Mutating a minibinder against a grass oxidoreductase

A leucine on a target loop marks this site, gathering side chains from both a strand and a helix of the binder. The target is an NADP-dependent oxidoreductase domain-containing protein from the grass family, Poaceae, and the binder is a 76-residue minibinder. All structures and binding changes here are computed predictions, not measurements.

Target sequence: MELRTLGGTGLRVSPVGFGASPLGNVFGDVPRDVARATVRRALDLGINFFDTSPYYGGTVSESVLGDCLRFAGVPRDSFVVATKCGRYKEGFDFSAARVTRSIDESLARLGLDYVDILHCHDIEFTNLDQIVNETIPALQKIKESGKARFIGITGLPLSIFTYVLDRVPPGSVDLVLSYCHYGINDTALVDLLPYLKSKGVGVISASPLAMGLLTDNGPPEWHPAPEELKDRGRSL

Starting binder: HHRVQLMVWFDDARGVLSSLSAFFVVDGLADVVEIVEEYDRDLRRARRRDPDIDDDEFDRLIERLMRKLARVRRRS

This is the structural model for those sequences.
């Protein structure tokens, strides 16, 4: 597969990426030999991008993905791993101490020395002033340490990105992950692009295809989000 | 049958890297890759003919991609 450049990061990713939430048993238990064969198959087909989170399967997704990548035995620089921090099975915690501990735990579960991308997960569920004043500085120290190559923020409402990016130094955030905006014709994110470029921020627009031509269902299991997000998915 | 989540990246007409994600039965993994590679070939062919591909032609290519992905999902 011909690779794509992921935003302003310079990361070269396959046009098909692998989401590891099913490895966290969200659709029932996955035998380890099946998980390993699936990841091996994805790599053989030229998939090089893997997305996980400590939230997916209550840390199980990260541990299983790490095992599968080690079992495949491919060079570390042949794949791109994204994980997240701030959202956990027990709830949200965006404190500097928690996110600093979170990346160390993720690296141990994954069996990696670094991740390519660390996203601050679903930031709309805390006081955004904490994100600005405490969390982003901690993520920058994580980036400076080499534990994560690039830092992102994620969420549903576009206003959370403008709030944070207006209040941090340019270069503090490498990526935004905007999701659950419908279709490729959603102009709200497009209207924001000049602003994001002015801040030096790459953008990933992620939408569940379930909301369009691929399915009419709004699958809360795809994104185990707070009740308001699940209700929006169900109404679609 | 076990599921896999796949994210399909494509460049929109304004150069934003966009992704669509869905859950597929694992047996459909190769079909998704083939469909995305076909889309990429079709887009490259269109841009060789006219580097300034317009929004409507670009949207038609993406809609074809989405329809083919939907068929793989439904066959699962």
């Amino acid at each position: 597969m011909e690779l794509r450049t992921l935003g302003g990061t310079g990361l070269r990713v396959s046009p098909v990426g692998f989401g590891a939430s099913p490895l966290g048993n969200v659709f029932g238990d996955v035998p380890r030999d099946v998980a390993r064969a699936t990841v091996r198959r994805a790599l053989d087909l030229g998939i090089n991008f893997f997305d996980t989170s400590p939230y997916y399967g209550g840390t199980v997704s990260e541990s299983v993905l790490g095992d599968c990548l080690r079992f495949a035995g491919v060079p570390r620089d042949s794949f791109v791993v994204a994980t997240k921090c701030g959202r956990y099975k027990e709830g949200f915690d965006f404190s500097a101490a928690r996110v600093t501990r979170s990346i160390d735990e993720s690296l141990a579960r994954l069996g990696l020395d670094y991740v390519d991308i660390l996203h601050c997960h679903d930031i709309e569920f805390t006081n955004l002033d904490q994100i600005v004043n405490e969390t982003i500085p901690a993520l920058q120290k994580i980036k400076e340490s080499g534990k994560a190559r690039f830092i992102g923020i994620t969420g549903l409402p576009l206003s959370i990105f403008t709030y944070v990016l207006d209040r941090v130094p340019p270069g503090s955030v490498d990526l935004v992950l905007s999701y659950c905006h419908y279709g490729i014709n959603d102009t709200a994110l497009v209207d924001l692009l000049p602003y994001l470029k002015s801040k030096g921020v790459g953008v990933i627009s992620a939408s569940p295809l379930a909301m369009g031509l691929l399915t009419d269902n709004g699958p809360p299991e795809w994104h185990p989000a707070p009740e308001e997000l699940k209700d929006r998915g169900r109404s679609l | 049958h076990h599921r896999v989540q796949l994210m399909v990246w494509f460049d929109d007409a304004r150069g934003v890297l966009s992704s669509l994600s869905a859950f597929f039965v694992v047996d459909g993994l190769a079909d998704v890759v083939e469909i995305v590679e076909e889309y990429d070939r079709d887009l490259r062919r269109a841009r060789r003919r006219d580097p300034d591909i317009d929004d409507d032609e670009f949207d038609r290519l993406i809609e074809r991609l989405m329809r083919k992905l939907a068929r793989v999902r439904r066959r699962s």

The binder's first strand pairs with the target backbone from Pro15 to Gly19, and its second from Ser205 to that leucine, Leu209. Its first helix lies against target Val16, Thr38 and Leu45, and its second reaches target Leu209. Every mutation is made in the binder, and each mutant is built from and compared with the running best.

Q: Are methionine in place of Leu17 and asparagine in place of Ser18 likely to strengthen binding?

A: Yes, stronger binding is predicted, and both carry forward. On the second strand, Met17 keeps target Leu6 and the backbone bond to target Ser205 but leaves target Arg4. Asn18 now rests against target Tyr182, as does binder Phe10. That added packing may help, though neither mutation is tested alone.

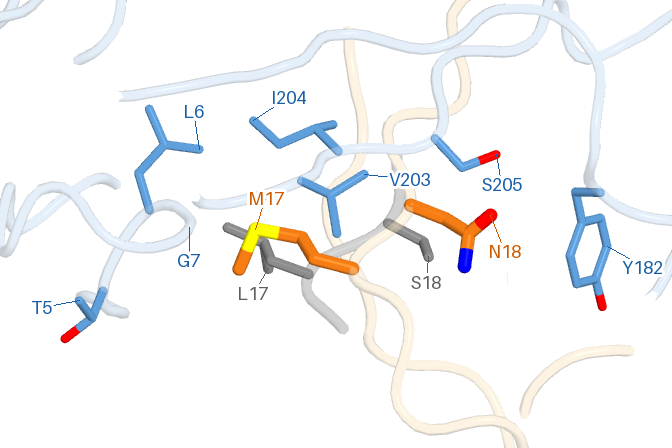
Methionine in place of Leu17 and asparagine in place of Ser18 (old side chains gray, new orange), near target Leu6, Tyr182 and Ser205 (blue). Only one of the repeated predictions is pictured each time, with dashes for its possible hydrogen bonds; a bond that most other predictions lack is treated as absent in the text.

Q: Are asparagine in place of Val36 and proline in place of Ala70 good or bad news for binding?

A: Very bad news for predicted binding. Val36 covers target Pro15 and Val16, while Ala70 grazes target Leu209. The mutant cannot be placed reliably, so its contacts are unknown. A polar group on a greasy patch could be responsible, as could proline disrupting the second helix.

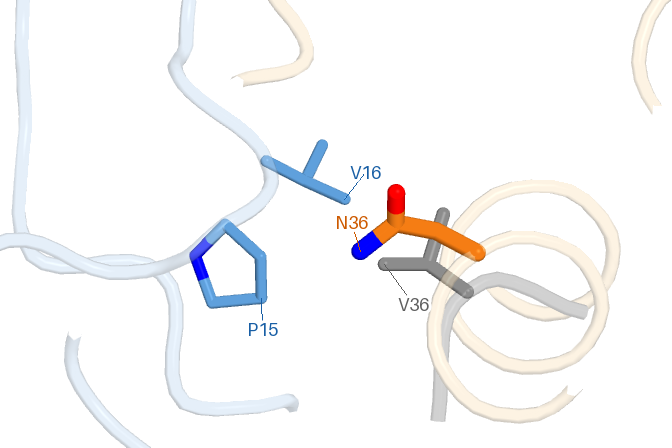
Asparagine in place of Val36, near target Pro15 and Val16.

Q: Is the mutant with glutamate in place of Leu29 and aspartate in place of Glu63 a stronger binder?

A: No, it is predicted to be far weaker. On the first helix, Leu29 nestles against target Arg41, Ala42 and Leu45; glutamate only skims target Thr38 and Arg41, and the binder shifts. Position 63 has no lasting contact either way, suggesting that charge at 29 is the problem.

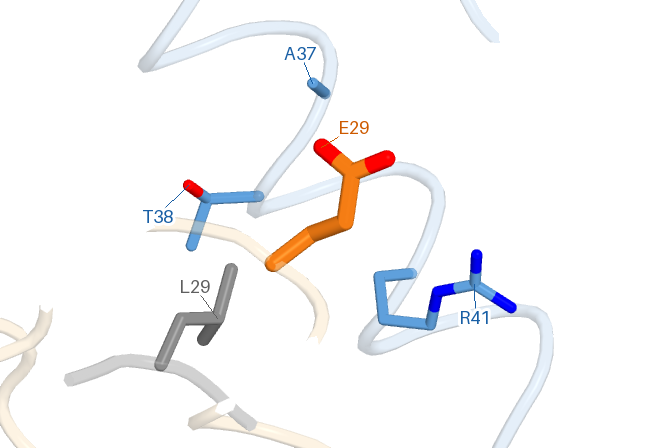
Glutamate in place of Leu29, with the binders overlaid, near target Thr38 and Arg41.

Q: Is binding gained or reduced with arginine in place of Glu63 and glutamate in place of Arg73?

A: Gained, in the prediction, and both second-helix mutations join the running best. Arg63 reaches target Asp216, where glutamate had no steady partner, so opposite charges may help. Position 73 still brushes target Leu209 but no longer target Ala210.

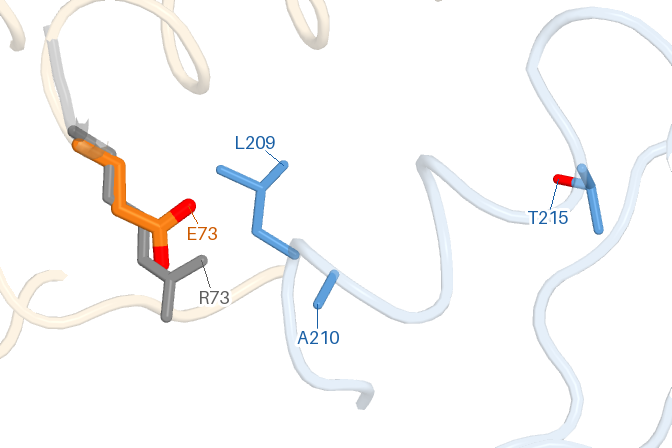
Glutamate in place of Arg73, near target Leu209 and Ala210.

Q: Do lysine in place of Arg14 and leucine in place of Met66 make the association less stable?

A: No, predicted stability is about the same, and neither is kept. In the loop between the strands, Lys14 retains target Val190 but loses arginine's hydrogen bond to the target Gly183 backbone. Leu66 retains target Leu209 while releasing target Tyr182 and Gly212. The lost contacts appear dispensable.

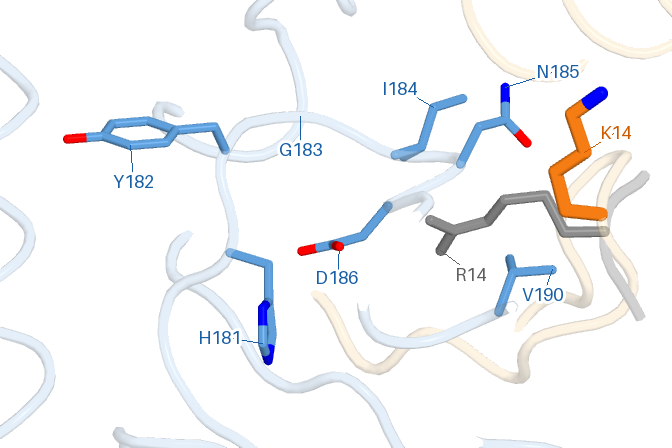
Lysine in place of Arg14, near target Gly183 and Val190.

Q: What do tyrosine in place of Met7 and tyrosine in place of Phe23 mean for target engagement?

A: Little change is expected, so the running best stands. Tyr7 keeps the strand pairing, trades target Phe49 for Gly19 and Leu236, and hydrogen-bonds to target Asp51. Tyr23 lies on target Pro22 and Phe27, as phenylalanine does. An extra hydrogen bond need not bring a gain.

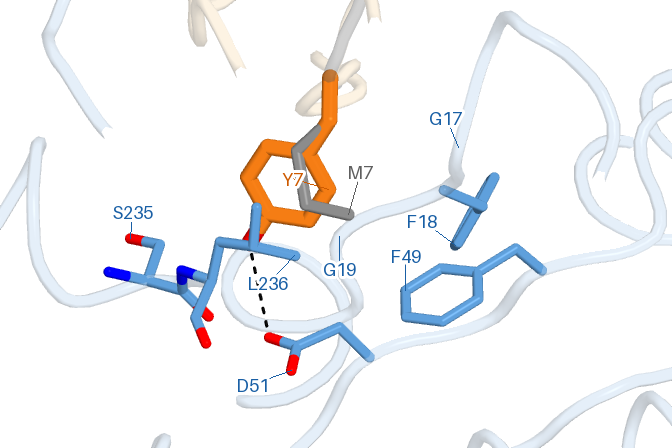
Tyrosine in place of Met7, near target Phe49, Asp51 and Leu236.

Q: Are glutamate in place of Arg3 and valine in place of Leu29 likely to strengthen binding?

A: No, they are predicted to be neutral and are set aside. Glu3 gives up target Phe27 and only grazes target Pro22. Val29 keeps just target Leu45 from leucine's patch. Given the earlier glutamate, staying nonpolar seems to matter more than size at 29.

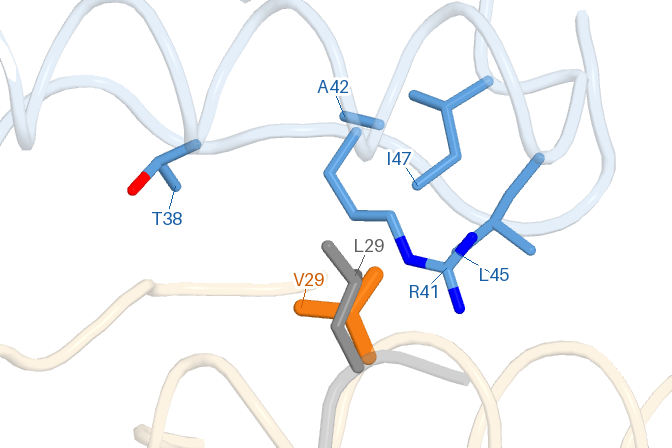
Valine in place of Leu29, near target Arg41, Ala42 and Leu45.

Q: Are asparagine in place of Arg14, tyrosine in place of Met17 and aspartate in place of Glu73 good or bad news?

A: Very bad news for modelled binding. Asn14 loses the bond to target Gly183 and scarcely reaches target Val190. Tyr17 keeps its backbone pairing but leaves target Leu6, and Asp73 loses a faint contact with target Leu209. A rigid ring may fit poorly where leucine and methionine both pack, but the blame cannot be separated.

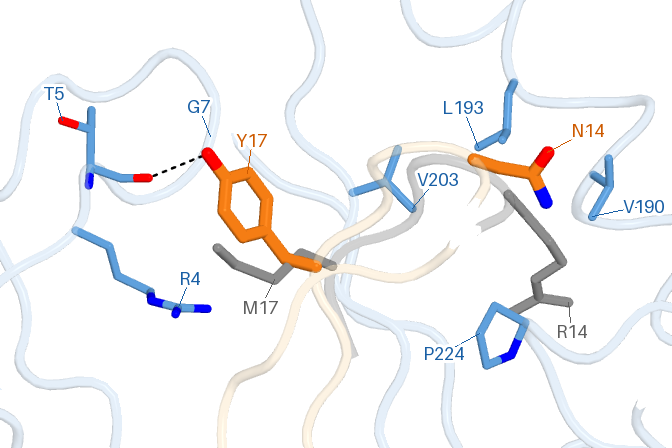
Tyrosine in place of Met17 and asparagine in place of Arg14, near target Arg4, Val190 and Leu193.

Q: Do glutamine in place of Arg3, tyrosine in place of Trp9 and tryptophan in place of Ala22 make a stronger binder?

A: No, a much weaker one is predicted. Gln3 loosens from target Phe27. Tyr9 packs against target Pro15 and Phe49 but loses target Leu6 and the backbone bond to target Arg4. Trp22 loses alanine's contact with target Leu209, and neighbouring binder Ser21 unpairs from target Ser207, hinting that bulk disturbs the second strand.

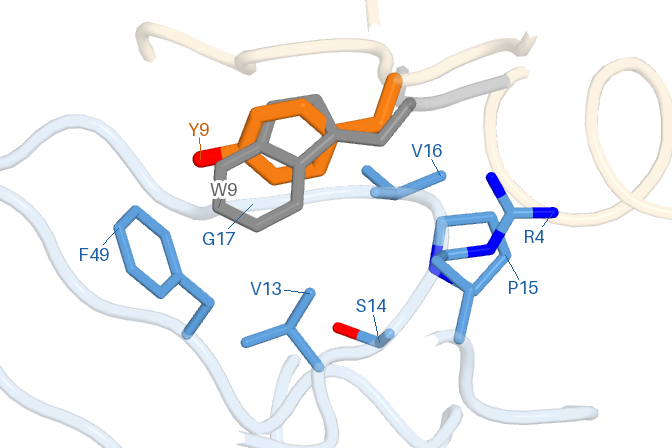
Tyrosine in place of Trp9, near target Arg4, Pro15 and Phe49.

Q: Is binding gained or reduced with aspartate in place of Gln5 and alanine in place of Leu69?

A: Computed binding is sharply reduced. Asp5 stays paired with target Gly19 but lacks glutamine's hydrogen bond to target Ser21. Ala69 no longer reaches target Leu209. That lost packing may matter more, since the same hydrogen bond also disappears in the neutral Val29 mutant.

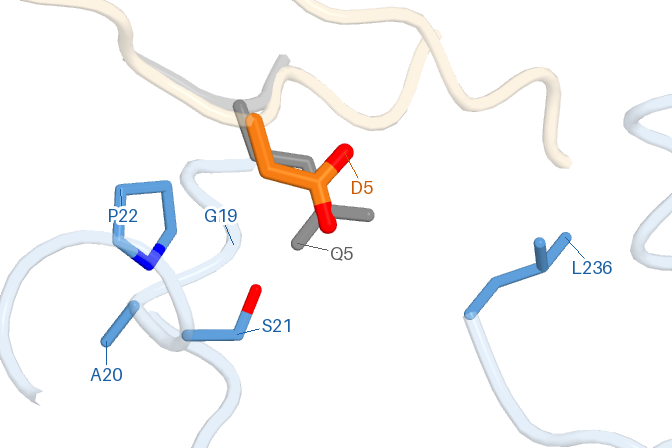
Aspartate in place of Gln5, near target Gly19, Ser21 and Pro22.

Q: Do leucine in place of Trp9, histidine in place of Arg14 and glutamate in place of Met66 make the association less stable?

A: No, it is predicted to become more stable, and all three carry forward. Leu9 preserves tryptophan's backbone bonds and contact with target Phe49, while its packing moves from target Leu6 to Pro15. His14 keeps target Val190 but not Gly183. Glu66 leaves target Tyr182 and Gly212 and merely brushes target Leu209. These changes, mostly losses, do not explain the gain.

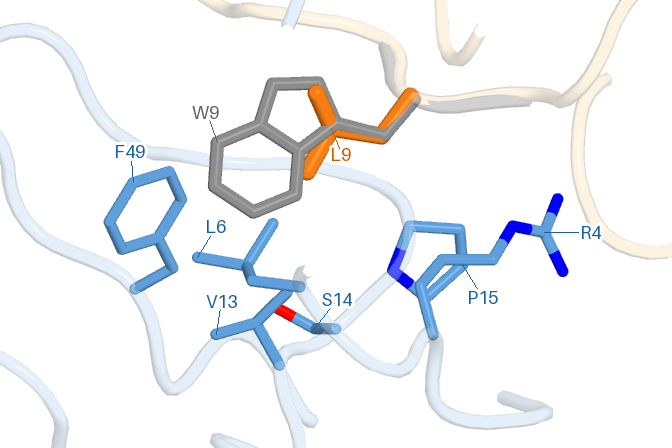
Leucine in place of Trp9, near target Leu6, Pro15 and Phe49.

Q: What follows for target engagement from isoleucine in place of His2 and methionine in place of Phe23?

A: Predicted engagement is about the same, and neither is adopted. Ile2 still meets target Val34, and Met23 still covers target Pro22 and Phe27, so a ring seems optional there. Binder Gln5 loses its bond to target Ser21 without evident cost.

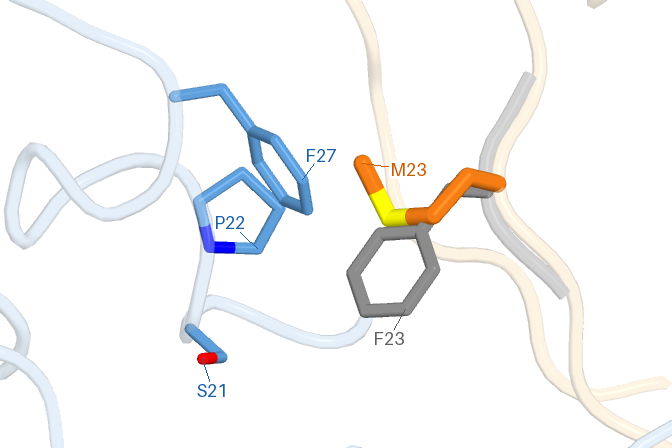
Methionine in place of Phe23, near target Pro22 and Phe27.

Q: Are lysine in place of Arg3 and leucine in place of Phe10 likely to strengthen binding?

A: No, they are predicted to weaken it. On the first strand, Lys3 settles on target Phe27, which Arg3 by now only grazes. Leu10, like phenylalanine, hardly meets target Arg4. The contacts leave the decline unexplained.

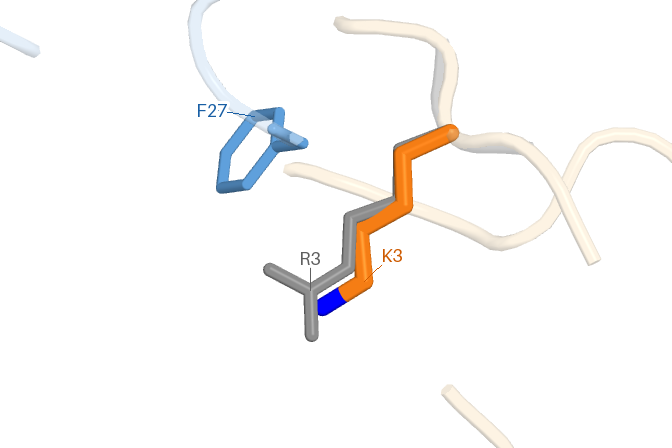
Lysine in place of Arg3, near target Phe27.

Q: Are serine in place of Gln5, isoleucine in place of Leu6 and phenylalanine in place of Ser19 good or bad news?

A: Bad news, with a large predicted loss. Ser5 drops the hydrogen bond to target Ser21, while Ile6 stays on target Val16. Phe19 keeps its backbone bonds and adds target Ile204. The dropped bond is dispensable elsewhere, so altered shape or bulk within the paired strands may contribute.

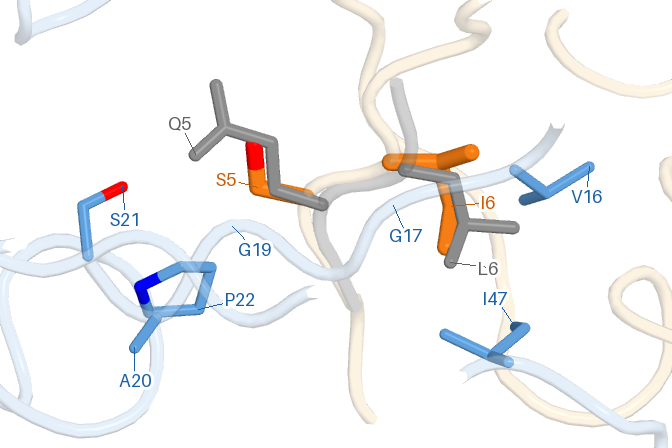
Serine in place of Gln5 and isoleucine in place of Leu6, near target Val16 and Ser21.

Q: Is the mutant with isoleucine in place of Val26 and methionine in place of Val32 a stronger binder?

A: No, it is modelled as far weaker. Ile26 keeps valine's contact with target Thr38, but Met32 loses target Val16. Both enlarge side chains on the first helix, which may have little room against the target.

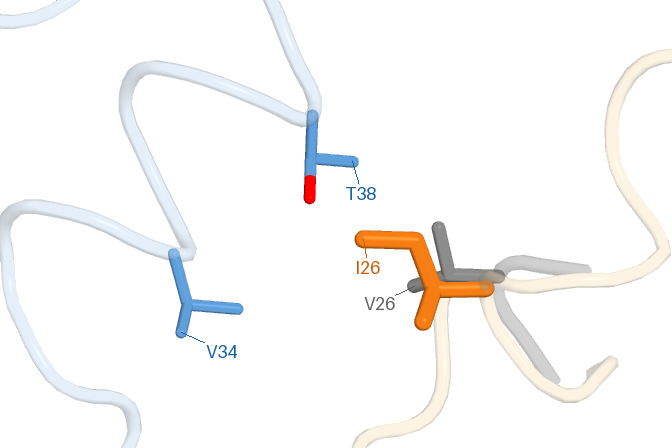
Isoleucine in place of Val26, near target Val34 and Thr38.

Q: Is binding gained or reduced with leucine in place of Phe24 and methionine in place of Ile62?

A: Predicted binding is greatly reduced. Met62 sits more firmly on target Ile184, and position 24 has no lasting target contact before or after. However, binder Ala22 loses target Leu209 and binder Phe23 loses target Pro22. Phe24 may support the second strand from within the binder.

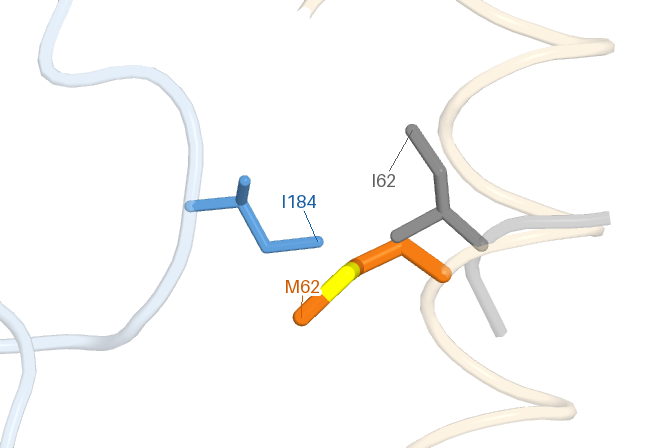
Methionine in place of Ile62, near target Ile184.

The overall best carries the mutations to Leu9, His14, Met17, Asn18, Arg63, Glu66 and Glu73. It is predicted to bind far better than the starting design, with a confidently modelled interface.

Final binder: HHRVQLMVLFDDAHGVMNSLSAFFVVDGLADVVEIVEEYDRDLRRARRRDPDIDDDEFDRLIRRLERKLARVERRS

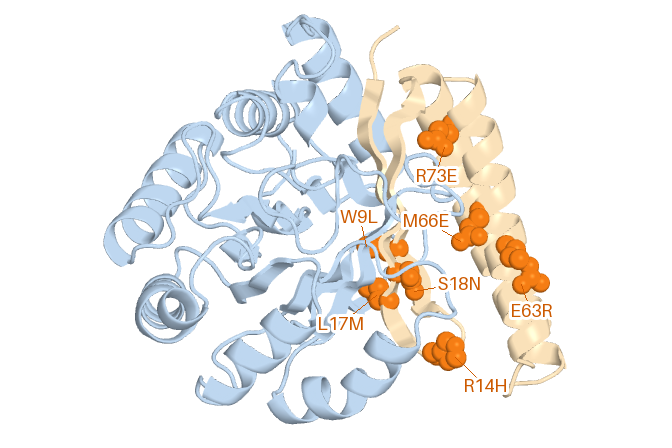
The whole final complex, with the target pale blue, the binder pale orange and side chains that differ from the start as orange spheres.

The predictions favor a binder whose strands pair with the target backbone through binder positions 5, 7, 9, 17, 19 and 21. Along these strands they favor leucine at 9 against target Pro15 and Phe49, methionine at 17 against target Leu6, glutamine at 5, and small residues at 19 and 22. Positions 7 and 23 accept either methionine or an aromatic ring.

On the helices, they favor valines at 26, 32 and 36, leucine or valine at 29 against target Leu45, leucine at 69 against target Leu209, and arginine at 63 near target Asp216. Because the mutations come in groups, the cautions are inferences: avoid polar or charged groups at 29 and 36, large rings at 17, 19 and 22, proline in the second helix, and replacing Phe24 merely because it lacks a target contact.